# Changing a nanobody against a bacterial DUF4178 protein

How does a binder cover exposed aromatic rings when they lie among charged side chains that prefer water? That is the problem posed by this largely acidic site on a bacterial DUF4178 domain-containing protein. All structures and binding effects described here are computed, not measured in a laboratory.

Target sequence: MKYFKRHWNESRGDEYDSWGTSYWWFETTDQGEVIRQMEFYDTGTVLKYHEHFREDEYGGLSEVSLDIEEFESFAISRSDFESQWNTSQHMT

Starting nanobody (VHH): QVQLVESGGGLVQPGGSLRLSCVASGFTFSSFFLGLMGWFRQAPGKEREGLSLIRLSGRGGTSYSDSVKGRFTISRDNAKNTVYLQMNSLKPEDTAVYYCVADLGGRRRDFDYWGQGTQVTVSS

In silico complex, binder last:
Amino acid sequence: MKYFKRHWNESRGDEYDSWGTSYWWFETTDQGEVIRQMEFYDTGTVLKYHEHFREDEYGGLSEVSLDIEEFESFAISRSDFESQWNTSQHMT
Amino acid sequence: QVQLVESGGGLVQPGGSLRLSCVASGFTFSSFFLGLMGWFRQAPGKEREGLSLIRLSGRGGTSYSDSVKGRFTISRDNAKNTVYLQMNSLKPEDTAVYYCVADLGGRRRDFDYWGQGTQVTVSS
């Protein structure tokens, strides 16, 4: 498993555009398939997706695998990901 | 605002080739690390058909439908904010309006942005 955190330096472009930019946290396979995903928006809104909650009206788990080589510089530890996953709540 | 503008359509003989271009404006490819662009087509009386997708960032991973695999090649040029579709070995059944599409969020395979389309006609 690999873990990443990356800034999405654009707003959403939809009716939730006012949420601002976001930080995206990923747990992936070694090939880049996304297993768990968190999104932290400037306003404090949090979205979380995983195998048993893949989508809702606000978005969903990425079906596009990450380019591992591109994301290598954004790597984080498993412990940092797990800490943030366990303390955050979907649609806070 | 996001805009997609296709070009390169026209009339071509069976077995011929065409290269379609899609110039994107209103966003920069590399900013959308979950972004996809690609091509759909629609022939008269038929449903829209997805043909090919390319990742907007990284190495530009690609996918193809079985109907075009081996004949069509998708590519991009980040400096020109442009996606291409090289269409080889064209057949009469490839006659359709070809649409450039974009999904910038990567949350679902929802293509929120569509070009106006370019006509491709394959006829003897």

Numbering is sequential along each chain, with no antibody scheme. Every change is in the binder, and each mutant is made from and compared with the running best, initially the starting nanobody.

## R55V, G106S and Y113S

In CDR2, R55 hydrogen-bonds to the backbone of target S65. In CDR3, G106 has no steady partner and Y113 grazes target G13. Is predicted binding impaired by R55V, G106S and Y113S?

Yes, it is predicted to be impaired. V55 rests against target V64 and S106 against target W24, while S113 makes no lasting contact. The new packing may not repay what is lost, but no single change can be blamed.

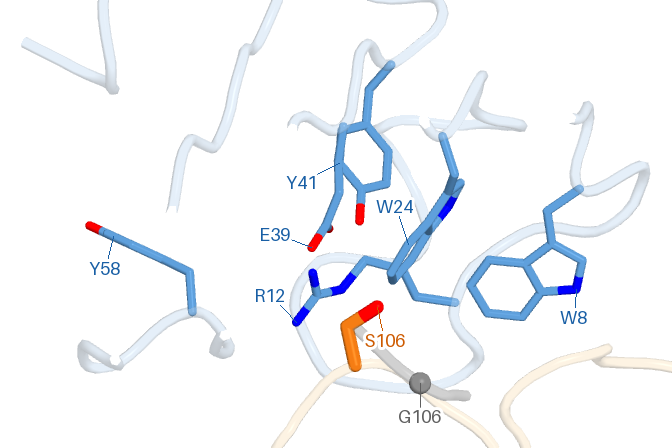
G106S near target W8, R12 and W24, with the old binder overlaid on the new pose (old side chain gray, new orange, target residues blue). Throughout, dashed lines are the polar contacts of just the one model drawn; a bond that most other predictions lack is treated as absent in the text.

## S30D, S57R and G58Y

S30 in CDR1 brushes target R6. In CDR2, S57 hydrogen-bonds to target E70, and G58 skims target D67 and E70. Is the S30D, S57R, G58Y mutant expected to hold on more tightly?

Seemingly not; its predicted grip loosens greatly. No reliable bound arrangement emerges, perhaps because two bulky side chains crowd a turn that lies close to the target.

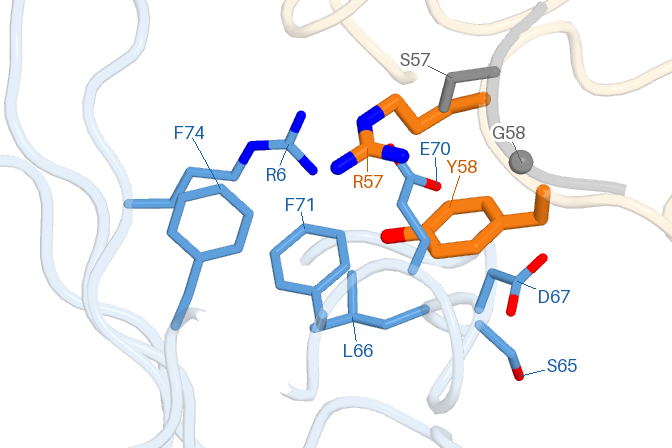
G58Y and S57R overlaid on the earlier pose, near target D67, E70 and F71.

## R108L

R108 in CDR3 only grazes target E55. Is the R108L mutant worth synthesizing if my goal is tighter predicted binding?

No, it is predicted to bind worse, and it cannot be placed on the target with confidence. Losing positive charge near an acidic surface might matter, but the faint original contact does not explain the result.

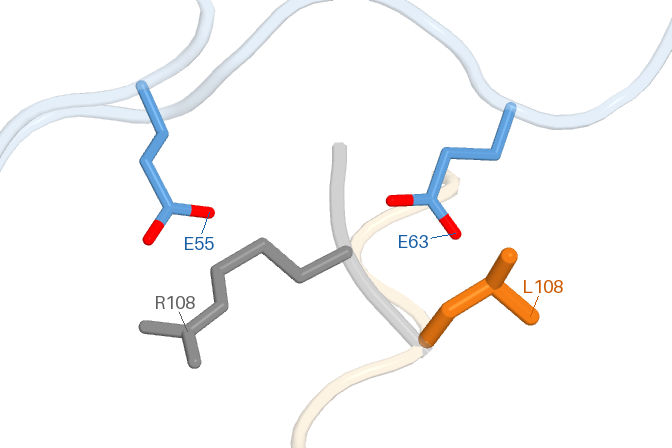
R108L overlaid on the earlier pose, beside target E55 and E63.

## S30D, G105R and R108L

S30 lightly touches target R6, G105 in CDR3 brushes target W8 and W24, and R108 grazes target E55. Do S30D, G105R and R108L leave modelled binding better or worse than the running best?

Better, by prediction, and this becomes the running best. L108 lies against target E63 and V64, binder G106 forms a backbone hydrogen bond with target E63, and binder T28 bonds to target E10. R105 sits near target R12 despite their like charges. Since R108L alone fares worse, its effect apparently depends on its companions.

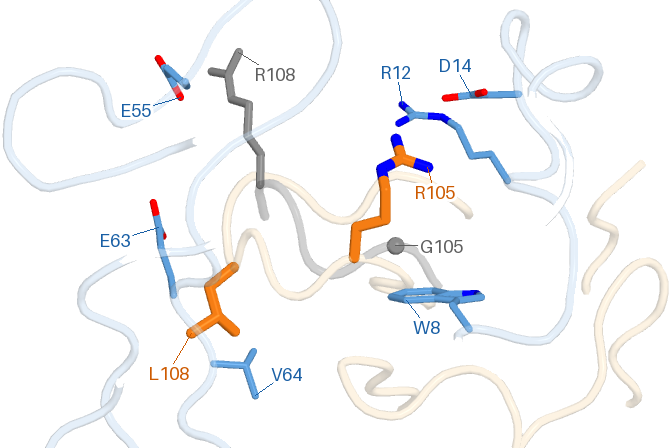
G105R and R108L with target W8, R12, D14, E63 and V64.

## R55G, R105L and L108R

R55 bonds to the backbone of target S65, R105 lies near target R12, and L108 covers target E63 and V64. Should I expect R55G, R105L and L108R to leave binding intact, or change it?

Expect a change, much for the worse. The binder shifts: G55 loses contact, L105 meets target R12, and R108 moves onto target G60 and S62. Binder T28 and S31 lose their hydrogen bonds to target E10, which may outweigh any relief of charge repulsion.

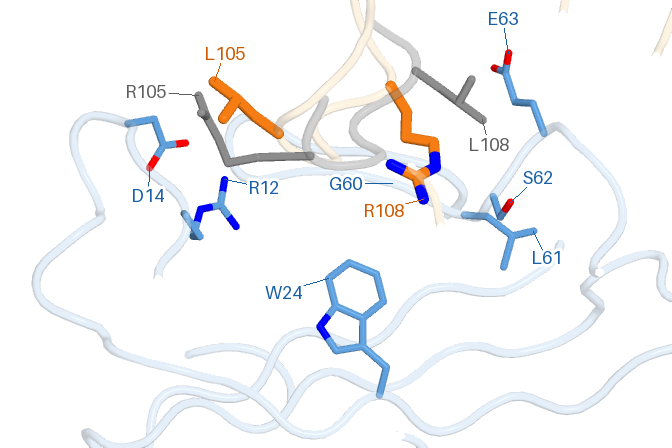
L108R and R105L near target R12, G60 and S62, with the old binder overlaid on the new pose.

## R55A, L108D and R109Y

R55 bonds to target S65, L108 rests on target E63 and V64, and R109 in CDR3 forms a salt bridge with target E55. Is computed binding impaired by R55A, L108D and R109Y?

Yes, severely, in the prediction. A55 has no steady partner, and D108 and Y109 only skim target E63. Removing two arginines while adding a carboxylate probably suits this acidic surface poorly.

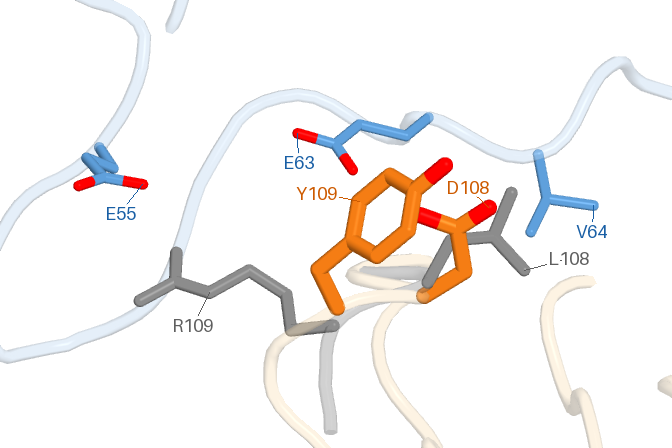
L108D and R109Y beside target E55, E63 and V64.

## F32S, G35A and R55V

In CDR1, F32 lies against target W8 and E10, while G35 has no lasting contact. R55 bonds to the backbone of target S65. Is the F32S, G35A, R55V mutant expected to hold on more tightly?

Seemingly yes; predicted binding improves, making this the running best. S32 only brushes its partners and A35 stays off the target. V55 meets target V64, and the backbones of binder G58 and R59 bond to target E70 and D67, respectively. CDR2 may settle more snugly, though the credit cannot be divided.

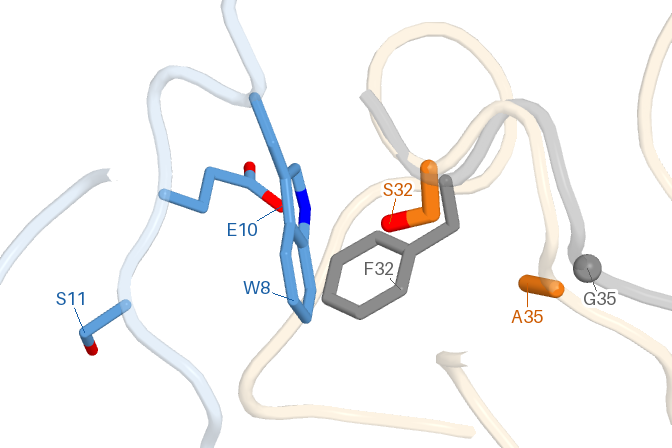
F32S and G35A with target W8, E10 and S11.

## Y113F

Y113 lies against target G13 and D14 and hydrogen-bonds to the target backbone from R12 to D14. Is the Y113F mutant worth synthesizing if I want tighter predicted binding?

Yes, likely worth it: computed binding improves, and the change is carried forward. F113 keeps the packing without the hydroxyl or its hydrogen bonds. Those bonds may not repay the cost of taking a polar group out of water.

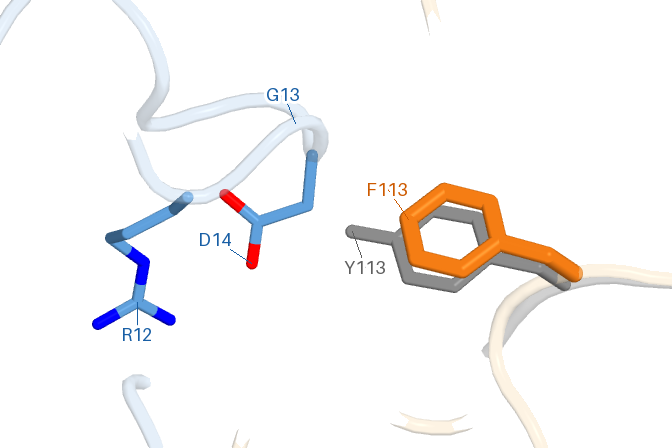
Y113F beside target R12, G13 and D14.

## L108H

L108 touches target E63 and V64, and its backbone bonds to that glutamate. Does L108H leave modelled binding better or worse than the running best?

Neither; predicted binding looks about equal, and leucine stays. H108 keeps the contacts with target E63 but leaves target V64, which binder L36 now touches. The backbone bond needs no particular side chain, which may explain the tolerance.

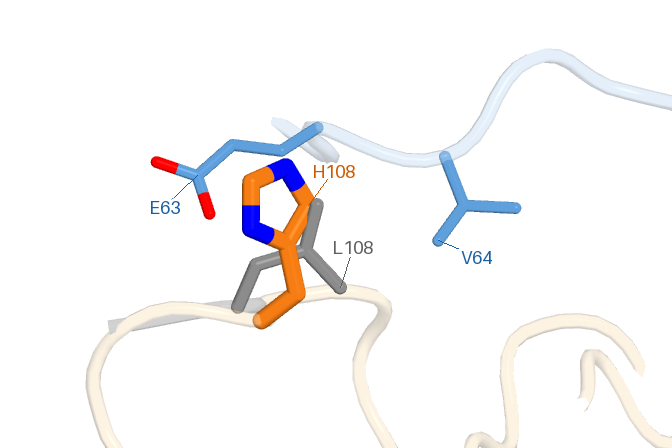
L108H beside target E63 and V64.

## S32I, L104H and R109L

S32 and CDR3's L104 both rest on target W8, while R109 forms salt bridges with target E55 and E63. Should I expect S32I, L104H and R109L to leave binding intact?

No, expect it to worsen greatly. I32 and H104 still touch target W8, and H104 adds a bond to the backbone of target R12. L109 cannot pair with the glutamates, a plausible source of the loss.

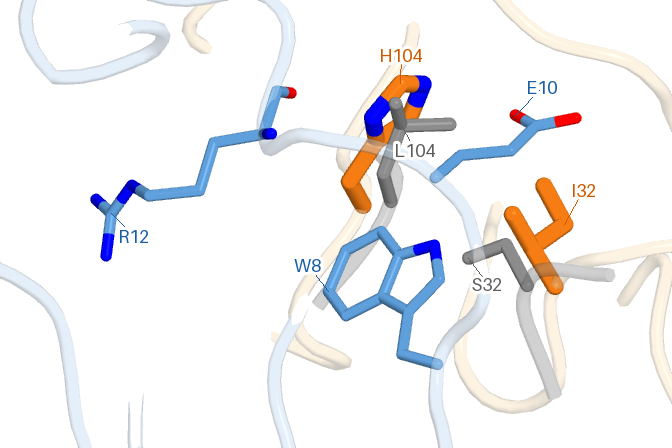
L104H and S32I around target W8, E10 and R12.

## R105G, L108R and F113Y

R105 now lies against target W8, R12 and W24 and pairs with target D14. L108 covers target E63 and V64, and F113 covers target G13 and D14. Is predicted binding impaired by R105G, L108R and F113Y?

Yes, modelled binding falls sharply. G105 and R108 hardly reach the target, although Y113 regains hydrogen bonds. Glycine cannot replace arginine's packing or salt bridge, which likely contributes.

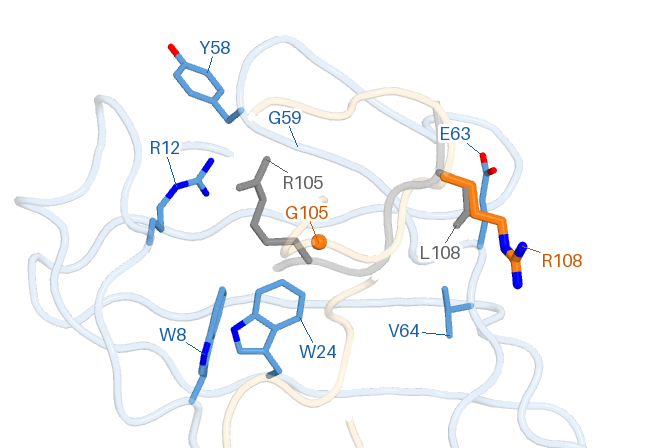
R105G and L108R with target W8, R12, W24, E63 and V64.

## F27R, R105E and R109H

F27 in CDR1 grazes target E10, R105 pairs with target D14, and R109 with target E55 and E63. Is the F27R, R105E, R109H mutant expected to hold on more tightly?

Seemingly not; its computed grip is far looser, with no trustworthy pose. Glutamate would be expected to repel target D14, and mostly neutral histidine is a poor substitute in a salt bridge.

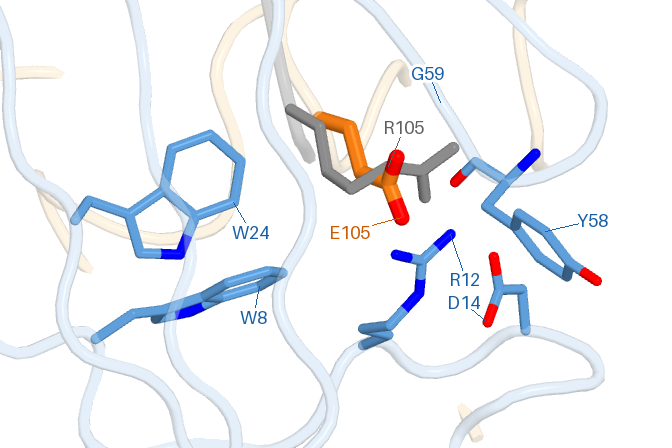
R105E overlaid on the earlier pose, near target W8, R12, D14 and W24.

## F33L, L34I and R105E

In CDR1, F33 nestles among target R6, H7, W8, W24, F26 and F71, and L34 touches target W24, F26 and S62. R105 pairs with target D14. Is the F33L, L34I, R105E mutant worth synthesizing if my goal is tighter predicted binding?

No, it is predicted to bind far worse, and its placement is uncertain. Poorer filling of the aromatic pocket, the charge reversal, or both could be responsible.

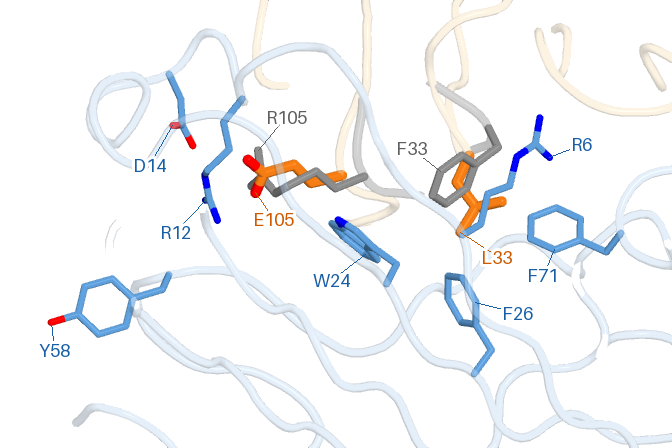
R105E and F33L overlaid on the earlier pose, among target D14, W24, F26 and F71.

## S32T, G106L and R109K

S32 touches target W8, G106 bonds backbone to backbone with target E63 and V64, and R109 pairs with target E55 and E63. Do S32T, G106L and R109K leave modelled binding better or worse?

Far worse, by prediction. T32 keeps its contact. L106 meets target S62 but loses the bond to target V64, and K109 pairs only with target E55. Leucine's bulk and lysine's shorter reach may both loosen CDR3.

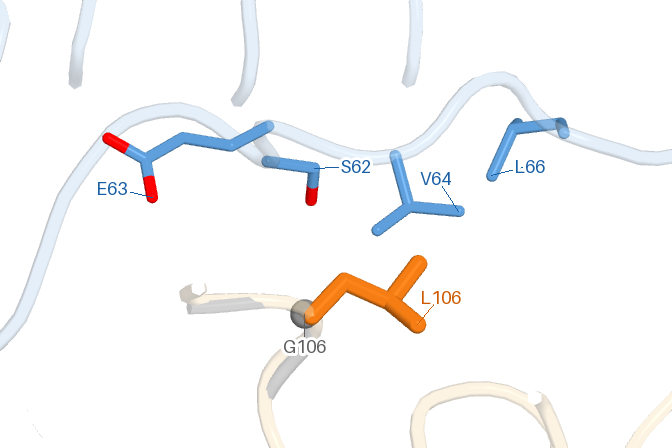
G106L beside target S62, E63 and V64.

## G61T, L108R and F113Y

G61 in CDR2 has no steady partner, L108 rests on target E63 and V64, and F113 on target G13 and D14. Should I expect G61T, L108R and F113Y to leave binding intact, or change it?

Expect it to stay about intact, so the running best stands. T61 makes no lasting contact, R108 adds a bond to the backbone of target E63, and Y113 trades packing for hydrogen bonds. The same L108R and F113Y fare far worse alongside R105G, suggesting that binder R105 matters.

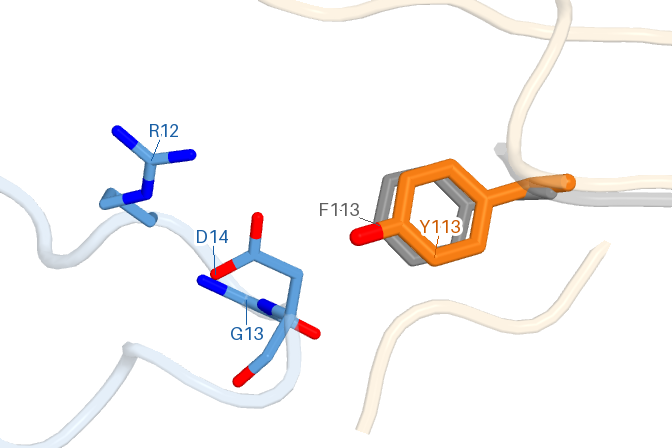
F113Y beside target R12, G13 and D14.

## F33V, L104W and L108K

F33 fills the aromatic pocket, L104 touches target W8, and L108 covers target E63 and V64. Is predicted binding impaired by F33V, L104W and L108K?

Yes, heavily, as modelled. K108 keeps leucine's contacts, but V33 no longer reaches target R6, H7 or W24. W104 lies on target W8 and R12, while binder R105 loses them and its salt bridge. An underfilled pocket and a displaced arginine may both contribute.

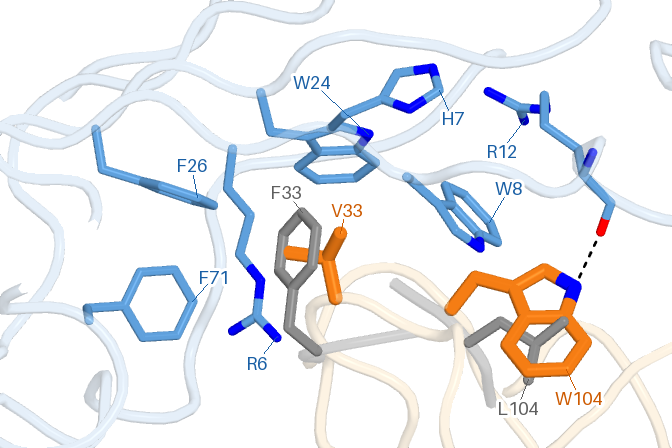
F33V and L104W among target W8, R12, W24, F26 and F71.

## D30S, S32H and F113Y

D30 skims target R6, S32 touches target W8, and F113 rests on target G13 and D14. Is the D30S, S32H, F113Y mutant expected to hold on more tightly?

Seemingly not; its predicted grip weakens greatly. S30 still skims target R6, and Y113 bonds to the backbone of target G13. H32 hydrogen-bonds to target W8, but binder L104 and R105 lose that ring, possibly a poor exchange.

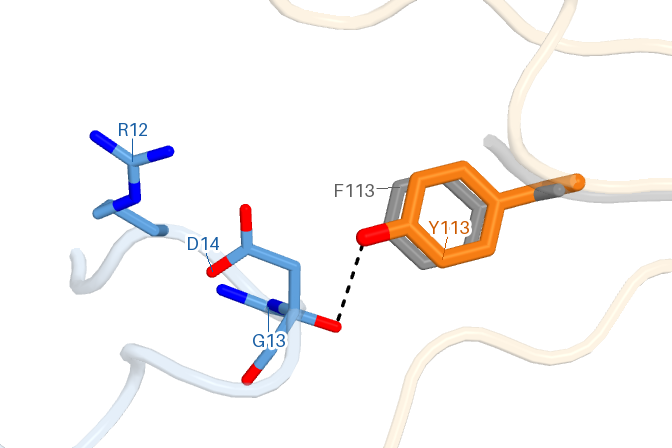
F113Y with target R12, G13 and D14.

## S31V, F33Y and R109V

S31 in CDR1 hydrogen-bonds to target E10, F33 occupies the aromatic pocket, and R109 pairs with target E55 and E63. Is the S31V, F33Y, R109V mutant worth synthesizing if I want tighter predicted binding?

No, it is expected to bind far worse. Y33 stays in the pocket and bonds to the backbone of target R6, but V31 offers only packing and V109 scarcely reaches target E55. Lost bonds to the target's glutamates may account for the decline.

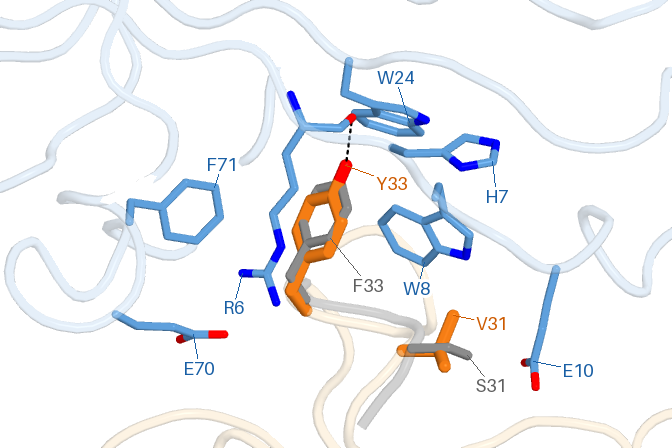
F33Y and S31V near target R6, W8, E10, W24 and F71.

## The overall best

The best design is the Y113F mutant, which also carries S30D, F32S, G35A, R55V, G105R and R108L. It is predicted to bind far better than the start, with a confidently modelled interface.

Its sequence: QVQLVESGGGLVQPGGSLRLSCVASGFTFDSSFLALMGWFRQAPGKEREGLSLIVLSGRGGTSYSDSVKGRFTISRDNAKNTVYLQMNSLKPEDTAVYYCVADLRGRLRDFDFWGQGTQVTVSS

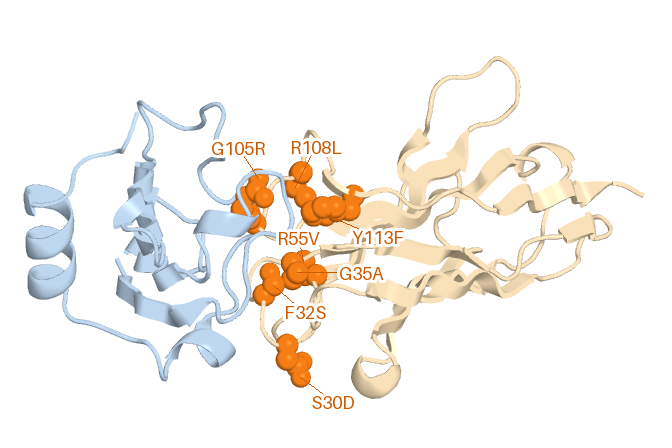
The whole final complex, with the target pale blue, the binder pale orange, and side chains that differ from the start as orange spheres.

## What does this target want from a binder?

The predictions favor a hydrophobic center, with binder F33 and L34 against the aromatic patch around target W24 and F26, and binder L104 on target W8. Nonpolar side chains also suit the edges: binder V55 and L108 on target V64, and binder F113 over target G13 and D14. Only Y113F shows a gain on its own, and position 108 also accepts histidine.

Around that center, they favor partners for the acids. Binder R105 pairs with target D14, and binder R107 and R109 serve the patch at target E55 and E63. Small hydroxyl side chains bond to other glutamates: binder T28 and S31 to target E10, and binder S57 to target E70. Glycine at binder position 106 appears to let the two backbones pair closely.

The predictions disfavor removing or reversing the charge at binder positions 105 and 109, shrinking 33, and adding bulk at 32, 57, 58, 104 or 106. These warnings come from combined changes, so each is an inference. A new hydrogen bond is no assurance of better predicted binding, especially when packing or a salt bridge is lost elsewhere.